# A minibinder at the phenylalanine loop of a bacterial PH domain protein

A phenylalanine in a loop between strand segments is the most distinctive residue of this site, with aromatic neighbours on both sides and arginines and lysines nearby. The target is a PH domain-containing protein from Caldicoprobacter faecalis, possibly represented here by a single domain. All structures and binding outcomes are computed, and none has been tested by experiment.

Target sequence: MTCILLKGMMALASRRIYCDKTELVLVVVGKNRVSTVNLRYDEIVSIRFQRCKEIRFFWPVSSERIVITTRKSDKPFIYTKYREKKFFNEYKQELAKFAKENNVTFYNEL

Starting binder sequence: EDEIIKEILEFLEKYRDEDEYVYEDGLLFIGKKIAEYKKGKISEEELRKILERMKKVPKEYLNQ

Structure prediction before any mutation:
Amino acid sequence: MTCILLKGMMALASRRIYCDKTELVLVVVGKNRVSTVNLRYDEIVSIRFQRCKEIRFFWPVSSERIVITTRKSDKPFIYTKYREKKFFNEYKQELAKFAKENNVTFYNEL
Amino acid sequence: EDEIIKEILEFLEKYRDEDEYVYEDGLLFIGKKIAEYKKGKISEEELRKILERMKKVPKEYLNQ
């Protein structure tokens, strides 16, 4: 049994990257705050997929990250494989399609 | 009373406010290890090594 009601009781992780045809909505989670950033394709400098390290079970492990560099912020938006759980592969597919359809600079360094 | 289990759970709780992902991922791992300890599959010394690993997580890997 999988249902949204059971998971909603736990304040489960939700999608933090939403792709529309010409726009991304990024959910940014910080200490004691959650914010959103709306990005049209022309506000995005690049989308990059990279290898990285993350913590699993208190130990660094090989992982992947998505790095979105924009004109709205000096710091890139970063999403990592194990933090994004089941959504990460969906993000990669959707962002690659978004970049192709909108001619956004895209680097797949995996 | 198992003091090592209490120490591990108290230290794990410090991650809840610092990095919720590390806390949740760690809770799954710790639960499995405590169960193994209670079944005699691992020793108290092995639990202490886990506690020391928890204390040594580099801060640059938190809140990514």

The phenylalanine is target F58. In the starting 64-residue binder it is surrounded by L12 and Y15 of helix 1, V22, F29 and I30 of helix 2, R53 and M54 of helix 3, and V57 of the C-terminal loop. Binder D19 and D25 form salt bridges with target R83 and R56, respectively. Each trial is made from, and compared with, the best design so far. Substitutions always refer to the binder.

## Helix 2 and the surroundings of target F58

Trial 1, Y21D+D25W, is expected to be a much weaker binder. Originally, binder Y21 rests against target Y82 and R83, while D25 pairs with target R56 and hydrogen-bonds to the backbone of F57. The variant cannot be placed reliably on the target. Losing both an aromatic surface and a buried-style polar pairing is a plausible cause, but their shares cannot be separated.

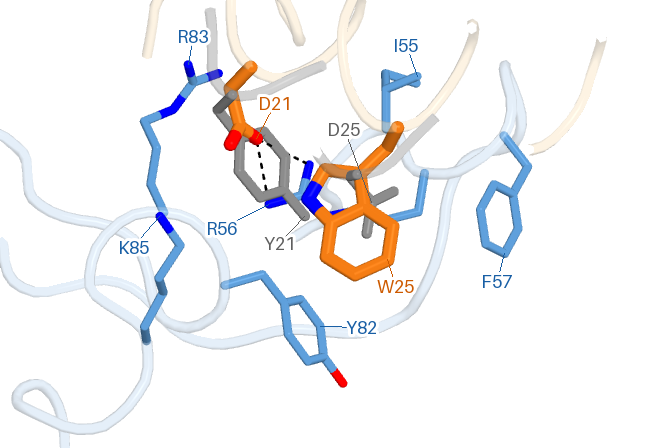
Y21D+D25W near target R56, F57, Y82 and R83, with old side chains in gray, new ones in orange and target residues in blue. Here and below, any dashes link polar atoms that lie close in one sampled model; a bond that most other predictions lack is treated as absent in the text.

Trial 2, Y15F+V57A, comes out behind in the prediction. Binder position 15 still touches target F58, but alanine at 57 keeps only F58 and loses I55. The packing also rearranges: binder F11 gains F58, and Y21 and L62 gain I55, while F29, I30 and R53 stop packing against F58. The smaller side chain may loosen the cluster, although the missing hydroxyl at 15 could contribute.

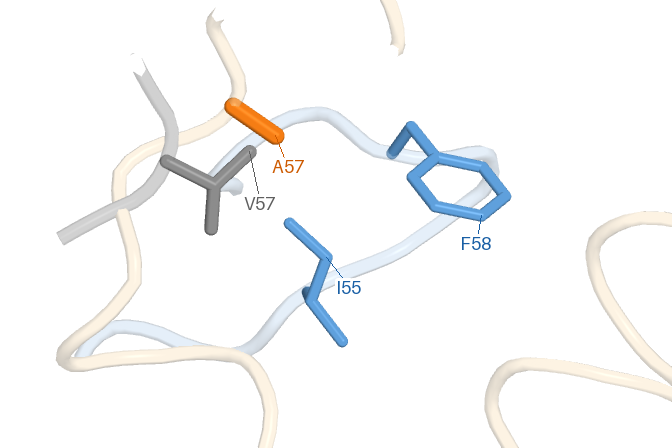
V57A beside target I55 and F58.

Trial 3, V57R+Y61F, is predicted to bind far worse. The model finds no dependable arrangement for the complex. Binder V57 had lain against target I55 and F58, and Y61 against K53, I55 and P60. Arginine brings a long, charged side chain to a nonpolar spot, which makes it the likelier culprit on chemical grounds.

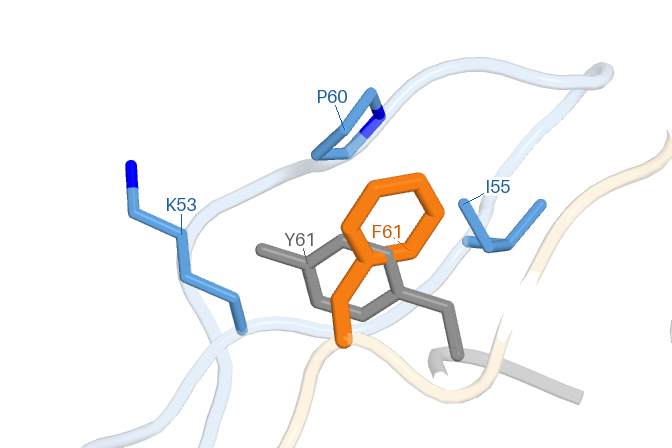
Y61F near target K53, I55 and P60, with the variant laid onto the earlier design's pose.

In trial 4, Y21P+F29Y, predicted binding is reduced. Tyrosine at 29 keeps the contacts with target F57 and F58, whereas proline at 21 retains R83 but loses Y82. Proline offers less surface than tyrosine and constrains the backbone, and either could matter.

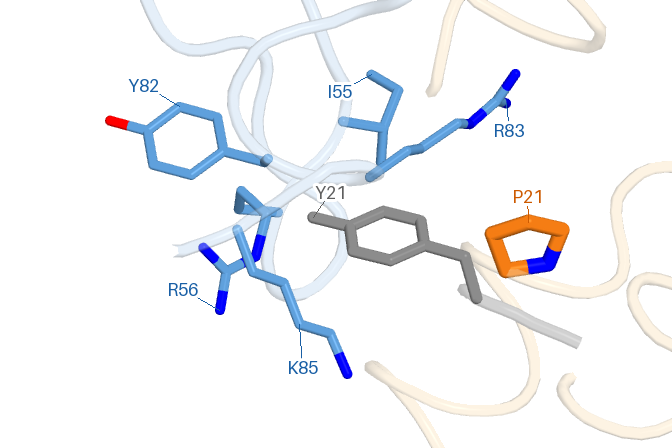
Y21P with target R56, Y82 and R83.

Trial 5, L12V+Y21A, is also expected to be a weaker binder. Valine at 12 still meets target F58, but alanine at 21 leaves Y82 and only grazes R83. Together with the proline variant, this suggests that a small residue covers that patch poorly, though neither trial changes position 21 alone.

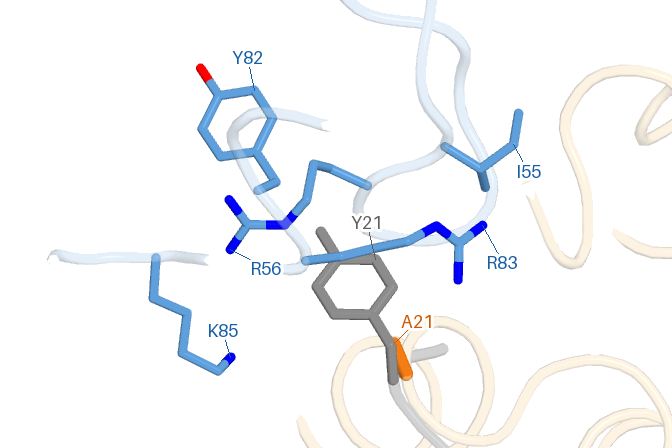
Y21A with target R56, Y82 and R83.

## The C-terminal tail and helix 3

Trial 6, Y61E+Q64W, is predicted to bind worse. Glutamate at 61 keeps target I55 but gives up K53, P60 and the backbone hydrogen bond to R83. No salt bridge with K53 appears, so ring packing seems more useful here than opposite charge. Binder Q64 had only brushed target K53, E54, T80 and R83, and tryptophan finds no lasting contact.

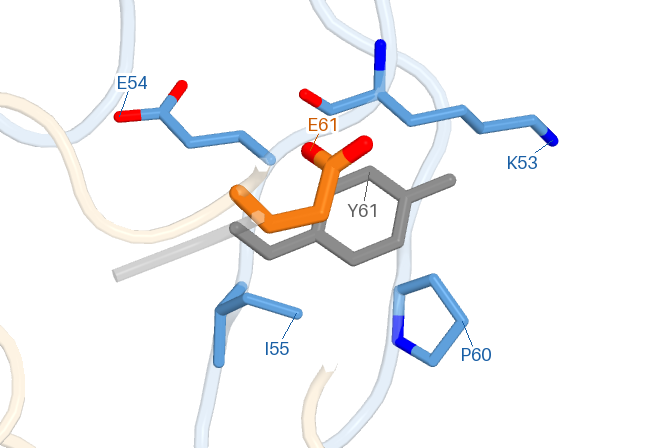
Y61E with target K53, I55 and P60.

Trial 7, M54F+Q64R, falls far behind in the prediction. Phenylalanine at 54 touches target F58 as methionine did, but binder F29 and I30 lose their hold on that ring. A rigid, bulky side chain may crowd a cluster that flexible methionine fits. Arginine at 64 makes only glancing contact with target I78, T80 and R83, and adds positive charge to an already basic area.

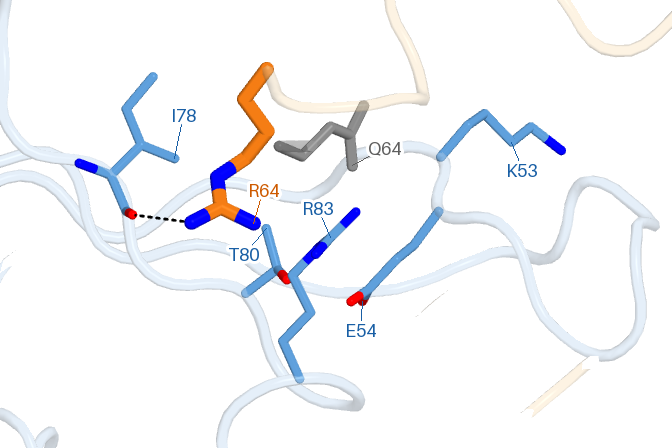
Q64R near target I78, T80 and R83.

## The helix 2 aromatics and the patch at target R83

With Y21F+F29Y in trial 8, predicted binding is essentially unchanged. Phenylalanine at 21 preserves the contacts with target Y82 and R83 and adds R56, while Y29 stays on F57 and F58. Because trial 4 also carried F29Y, the comparison points to proline as the cause of that decline. An aromatic ring at 21 appears sufficient in this design.

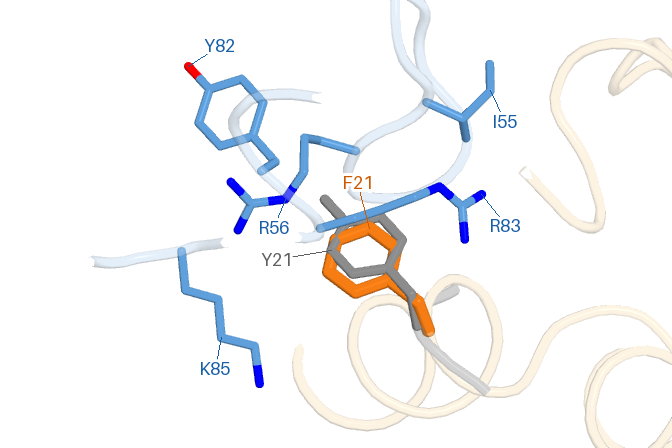
Y21F with target R56, Y82 and R83.

Trial 9, F29Y+K32Y, comes out about level in the prediction. Position 29 again covers target F57 and F58, and position 32 has no persistent target contact as either lysine or tyrosine. The extra hydroxyl at 29 seems tolerated, without evident benefit.

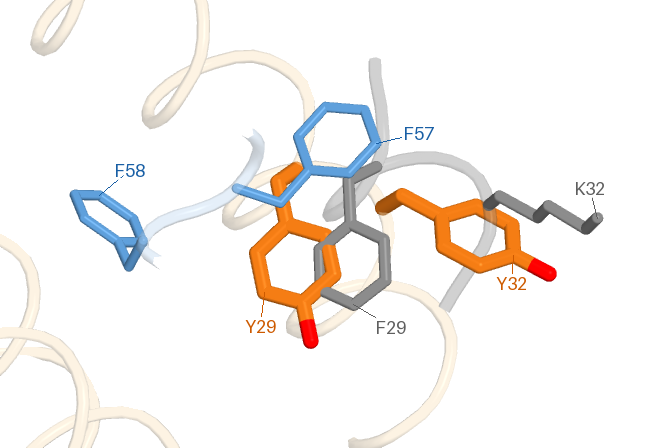
F29Y+K32Y with target F57 and F58.

Predicted binding is reduced in trial 10, D19E+Q64M. Glutamate at 19 maintains the salt bridge with target R83, and methionine at 64 replaces several faint contacts with packing against T80. These contacts do not explain the decline. The starting design remains the best design so far.

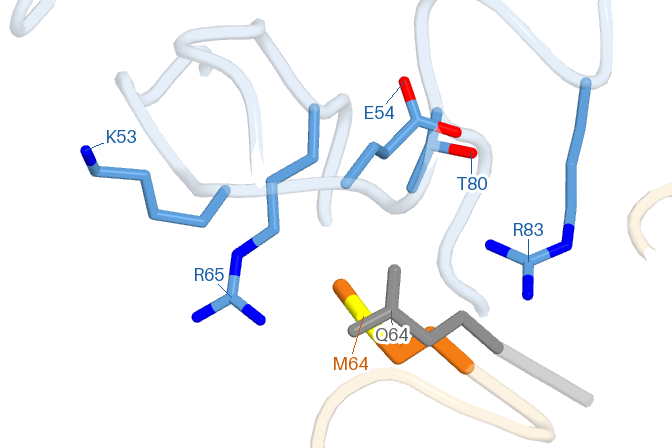
Q64M near target K53, E54, T80 and R83.

## Positions facing the target stretch from K53 to P60

Trial 11, I30L+Y61F, is expected to be a stronger binder. Leucine at 30 meets target F58 as isoleucine did. Phenylalanine at 61 keeps K53, I55 and the backbone hydrogen bond to R83, and touches E54 in place of P60. Both substitutions preserve hydrophobic character and may refine the fit, but neither can take the credit alone. The presence of Y61F here strengthens the suspicion against V57R in trial 3. Both substitutions are carried forward in the new best design so far.

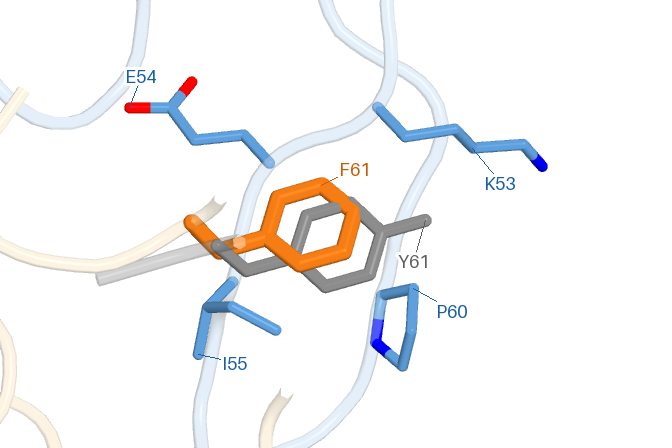
Y61F with target K53, E54, I55 and P60.

Trial 12, E18Q+L30E, is predicted to bind much worse. Position 18 stays clear of the target with either residue. Glutamate at 30 still reaches target F58, and binder Q64 loses a contact with R83. The likely cost is that of placing a carboxylate in the nonpolar cluster, where it sheds water without gaining a charged partner.

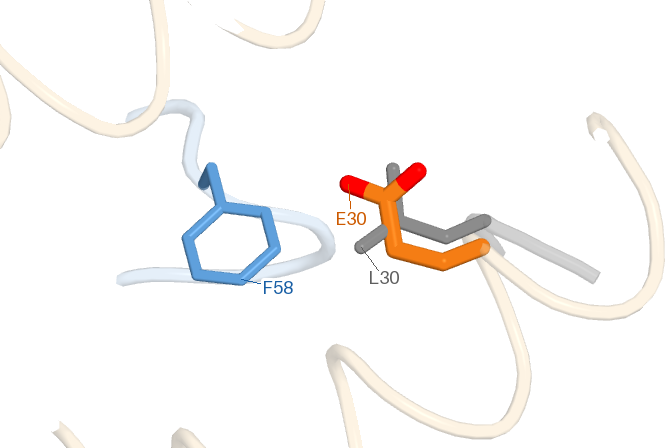
L30E beside target F58.

In trial 13, D25I+M54F, predicted binding drops sharply. No trustworthy bound structure emerges. Isoleucine cannot reproduce the salt bridge from binder D25 to target R56, or a side-chain hydrogen bond to the F57 backbone. M54F, beside target F58, was also part of the large decline in trial 7, so both substitutions are suspect.

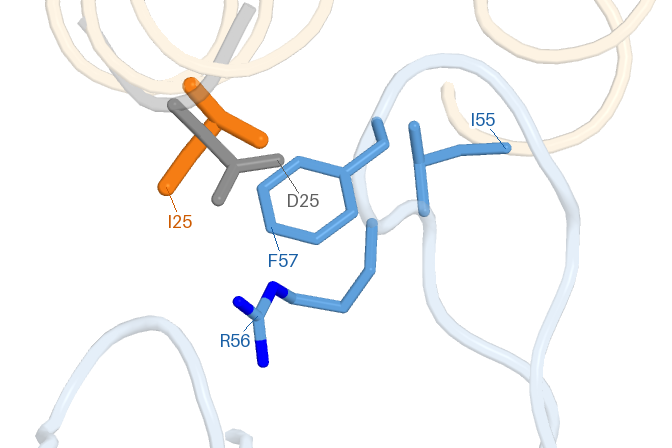
D25I near target I55, R56 and F57, with the variant laid onto the earlier design's pose.

Trial 14, E18R+Y21L, comes out far behind in the prediction. Its placement on the target is uncertain. In the best design so far, binder Y21 hydrogen-bonds to the backbone of target I55 as well as covering Y82 and R83, and leucine has neither its hydroxyl nor its flat ring. Binder E18 has no steady contact, but arginine there might be repelled by the basic target surface.

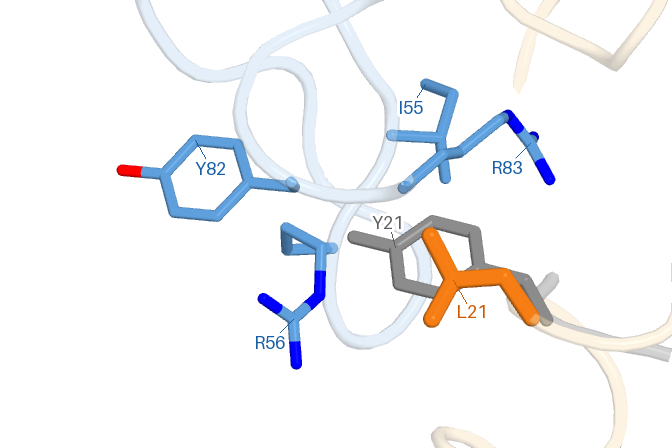
Y21L with target I55, R56, Y82 and R83.

Trial 15, D25T+R53V, is expected to be a far weaker binder. Again the model cannot settle on a complex. Threonine is polar but uncharged, so it cannot form the salt bridge with target R56, and valine shortens the binder side chain that lay against target W59. Each replacement of D25 has accompanied a large decline, although always alongside another substitution.

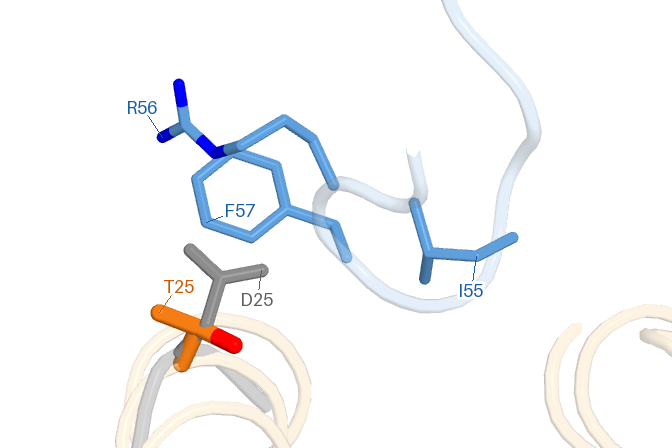
D25T near target I55, R56 and F57, with the variant laid onto the earlier design's pose.

## Helix 3, the tail and the end of helix 1

Trial 16, R53Y+F61Y, is predicted to bind much worse. Tyrosine at 53 still contacts target W59. The restored Y61 keeps K53 and I55 but loses E54 and the backbone hydrogen bond to R83. Binder Y21 also loses its hydrogen bond to target I55, and Q64 its contact with R83. Since Y61 made the R83 bond in the starting design, the reversion alone is an incomplete explanation, and R53Y may shift the interface.

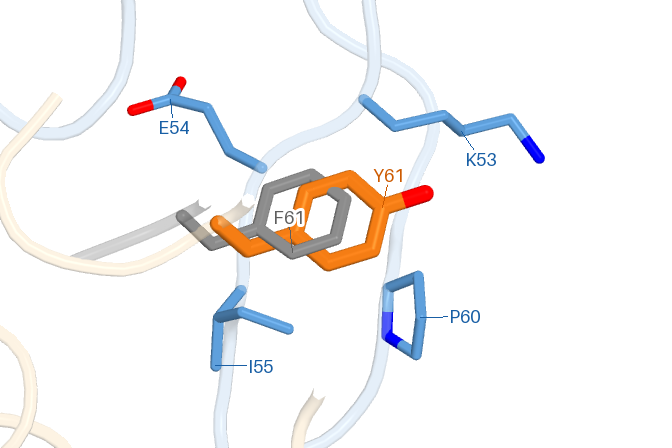
F61Y with target K53, E54, I55 and P60.

In trial 17, E18I+N63L, predicted binding is improved. Isoleucine at 18 lightly touches target K31, where glutamate had no stable contact. Binder N63 had only skimmed K31 and R83, whereas leucine settles against R83, and Q64 loses its contact there. Leucine may suit the nonpolar stem of that arginine, though the gain belongs to the pair. Both substitutions are kept.

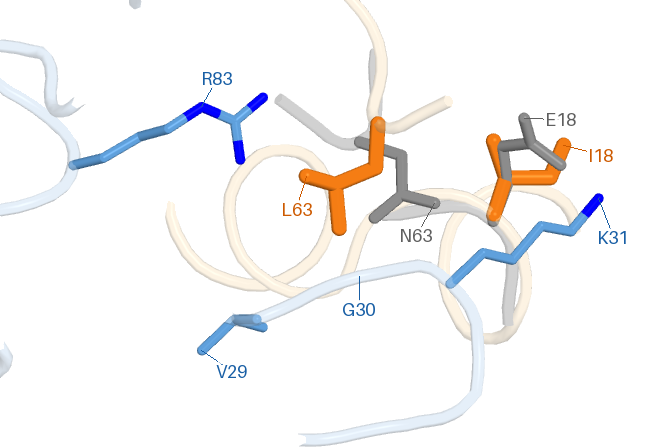
E18I+N63L near target V29, G30, K31 and R83.

## The whole interface

The best design overall is that of trial 17, which differs from the start by E18I+I30L+Y61F+N63L. It is predicted to bind far better than the starting design, and its interface is modelled with confidence.

Final binder sequence: EDEIIKEILEFLEKYRDIDEYVYEDGLLFLGKKIAEYKKGKISEEELRKILERMKKVPKEFLLQ

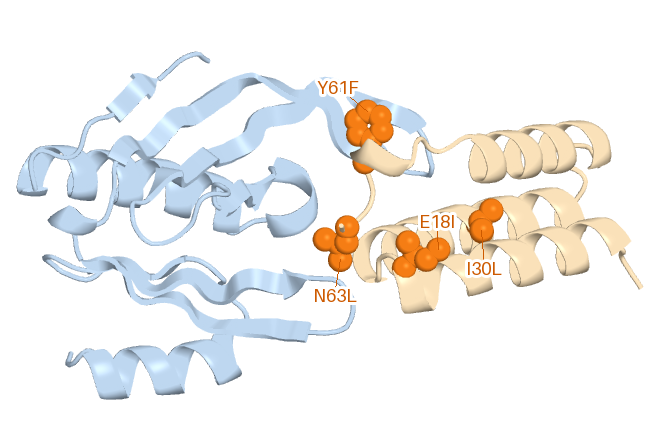
The final complex, with the target in pale blue, the binder in pale orange and the side chains that differ from the start as orange spheres.

The predictions favor a close-fitting, largely nonpolar enclosure for target F58, built from binder L12, Y15, V22, F29, L30, M54 and V57. Tyrosine is tolerated at 29. Variants with charge at 30 or 57, alanine at 57 or phenylalanine at 54 all fare worse in the predictions.

Around this core, the predictions favor aspartate at binder position 25 for target R56 and the F57 backbone, aspartate at 19 for R83, and arginine at 53 for W59 and the F57 backbone. Position 21 appears to need an aromatic ring over target Y82 and R83, with small, aliphatic or acidic residues best avoided. In the tail, the favored design has phenylalanine at 61 along target K53 to I55 and P60, and leucine at 63 against R83, together with isoleucine at 18 near K31. No replacement of binder Q64 shows a predicted advantage. Because every trial pairs two substitutions, these preferences for individual positions remain inferences.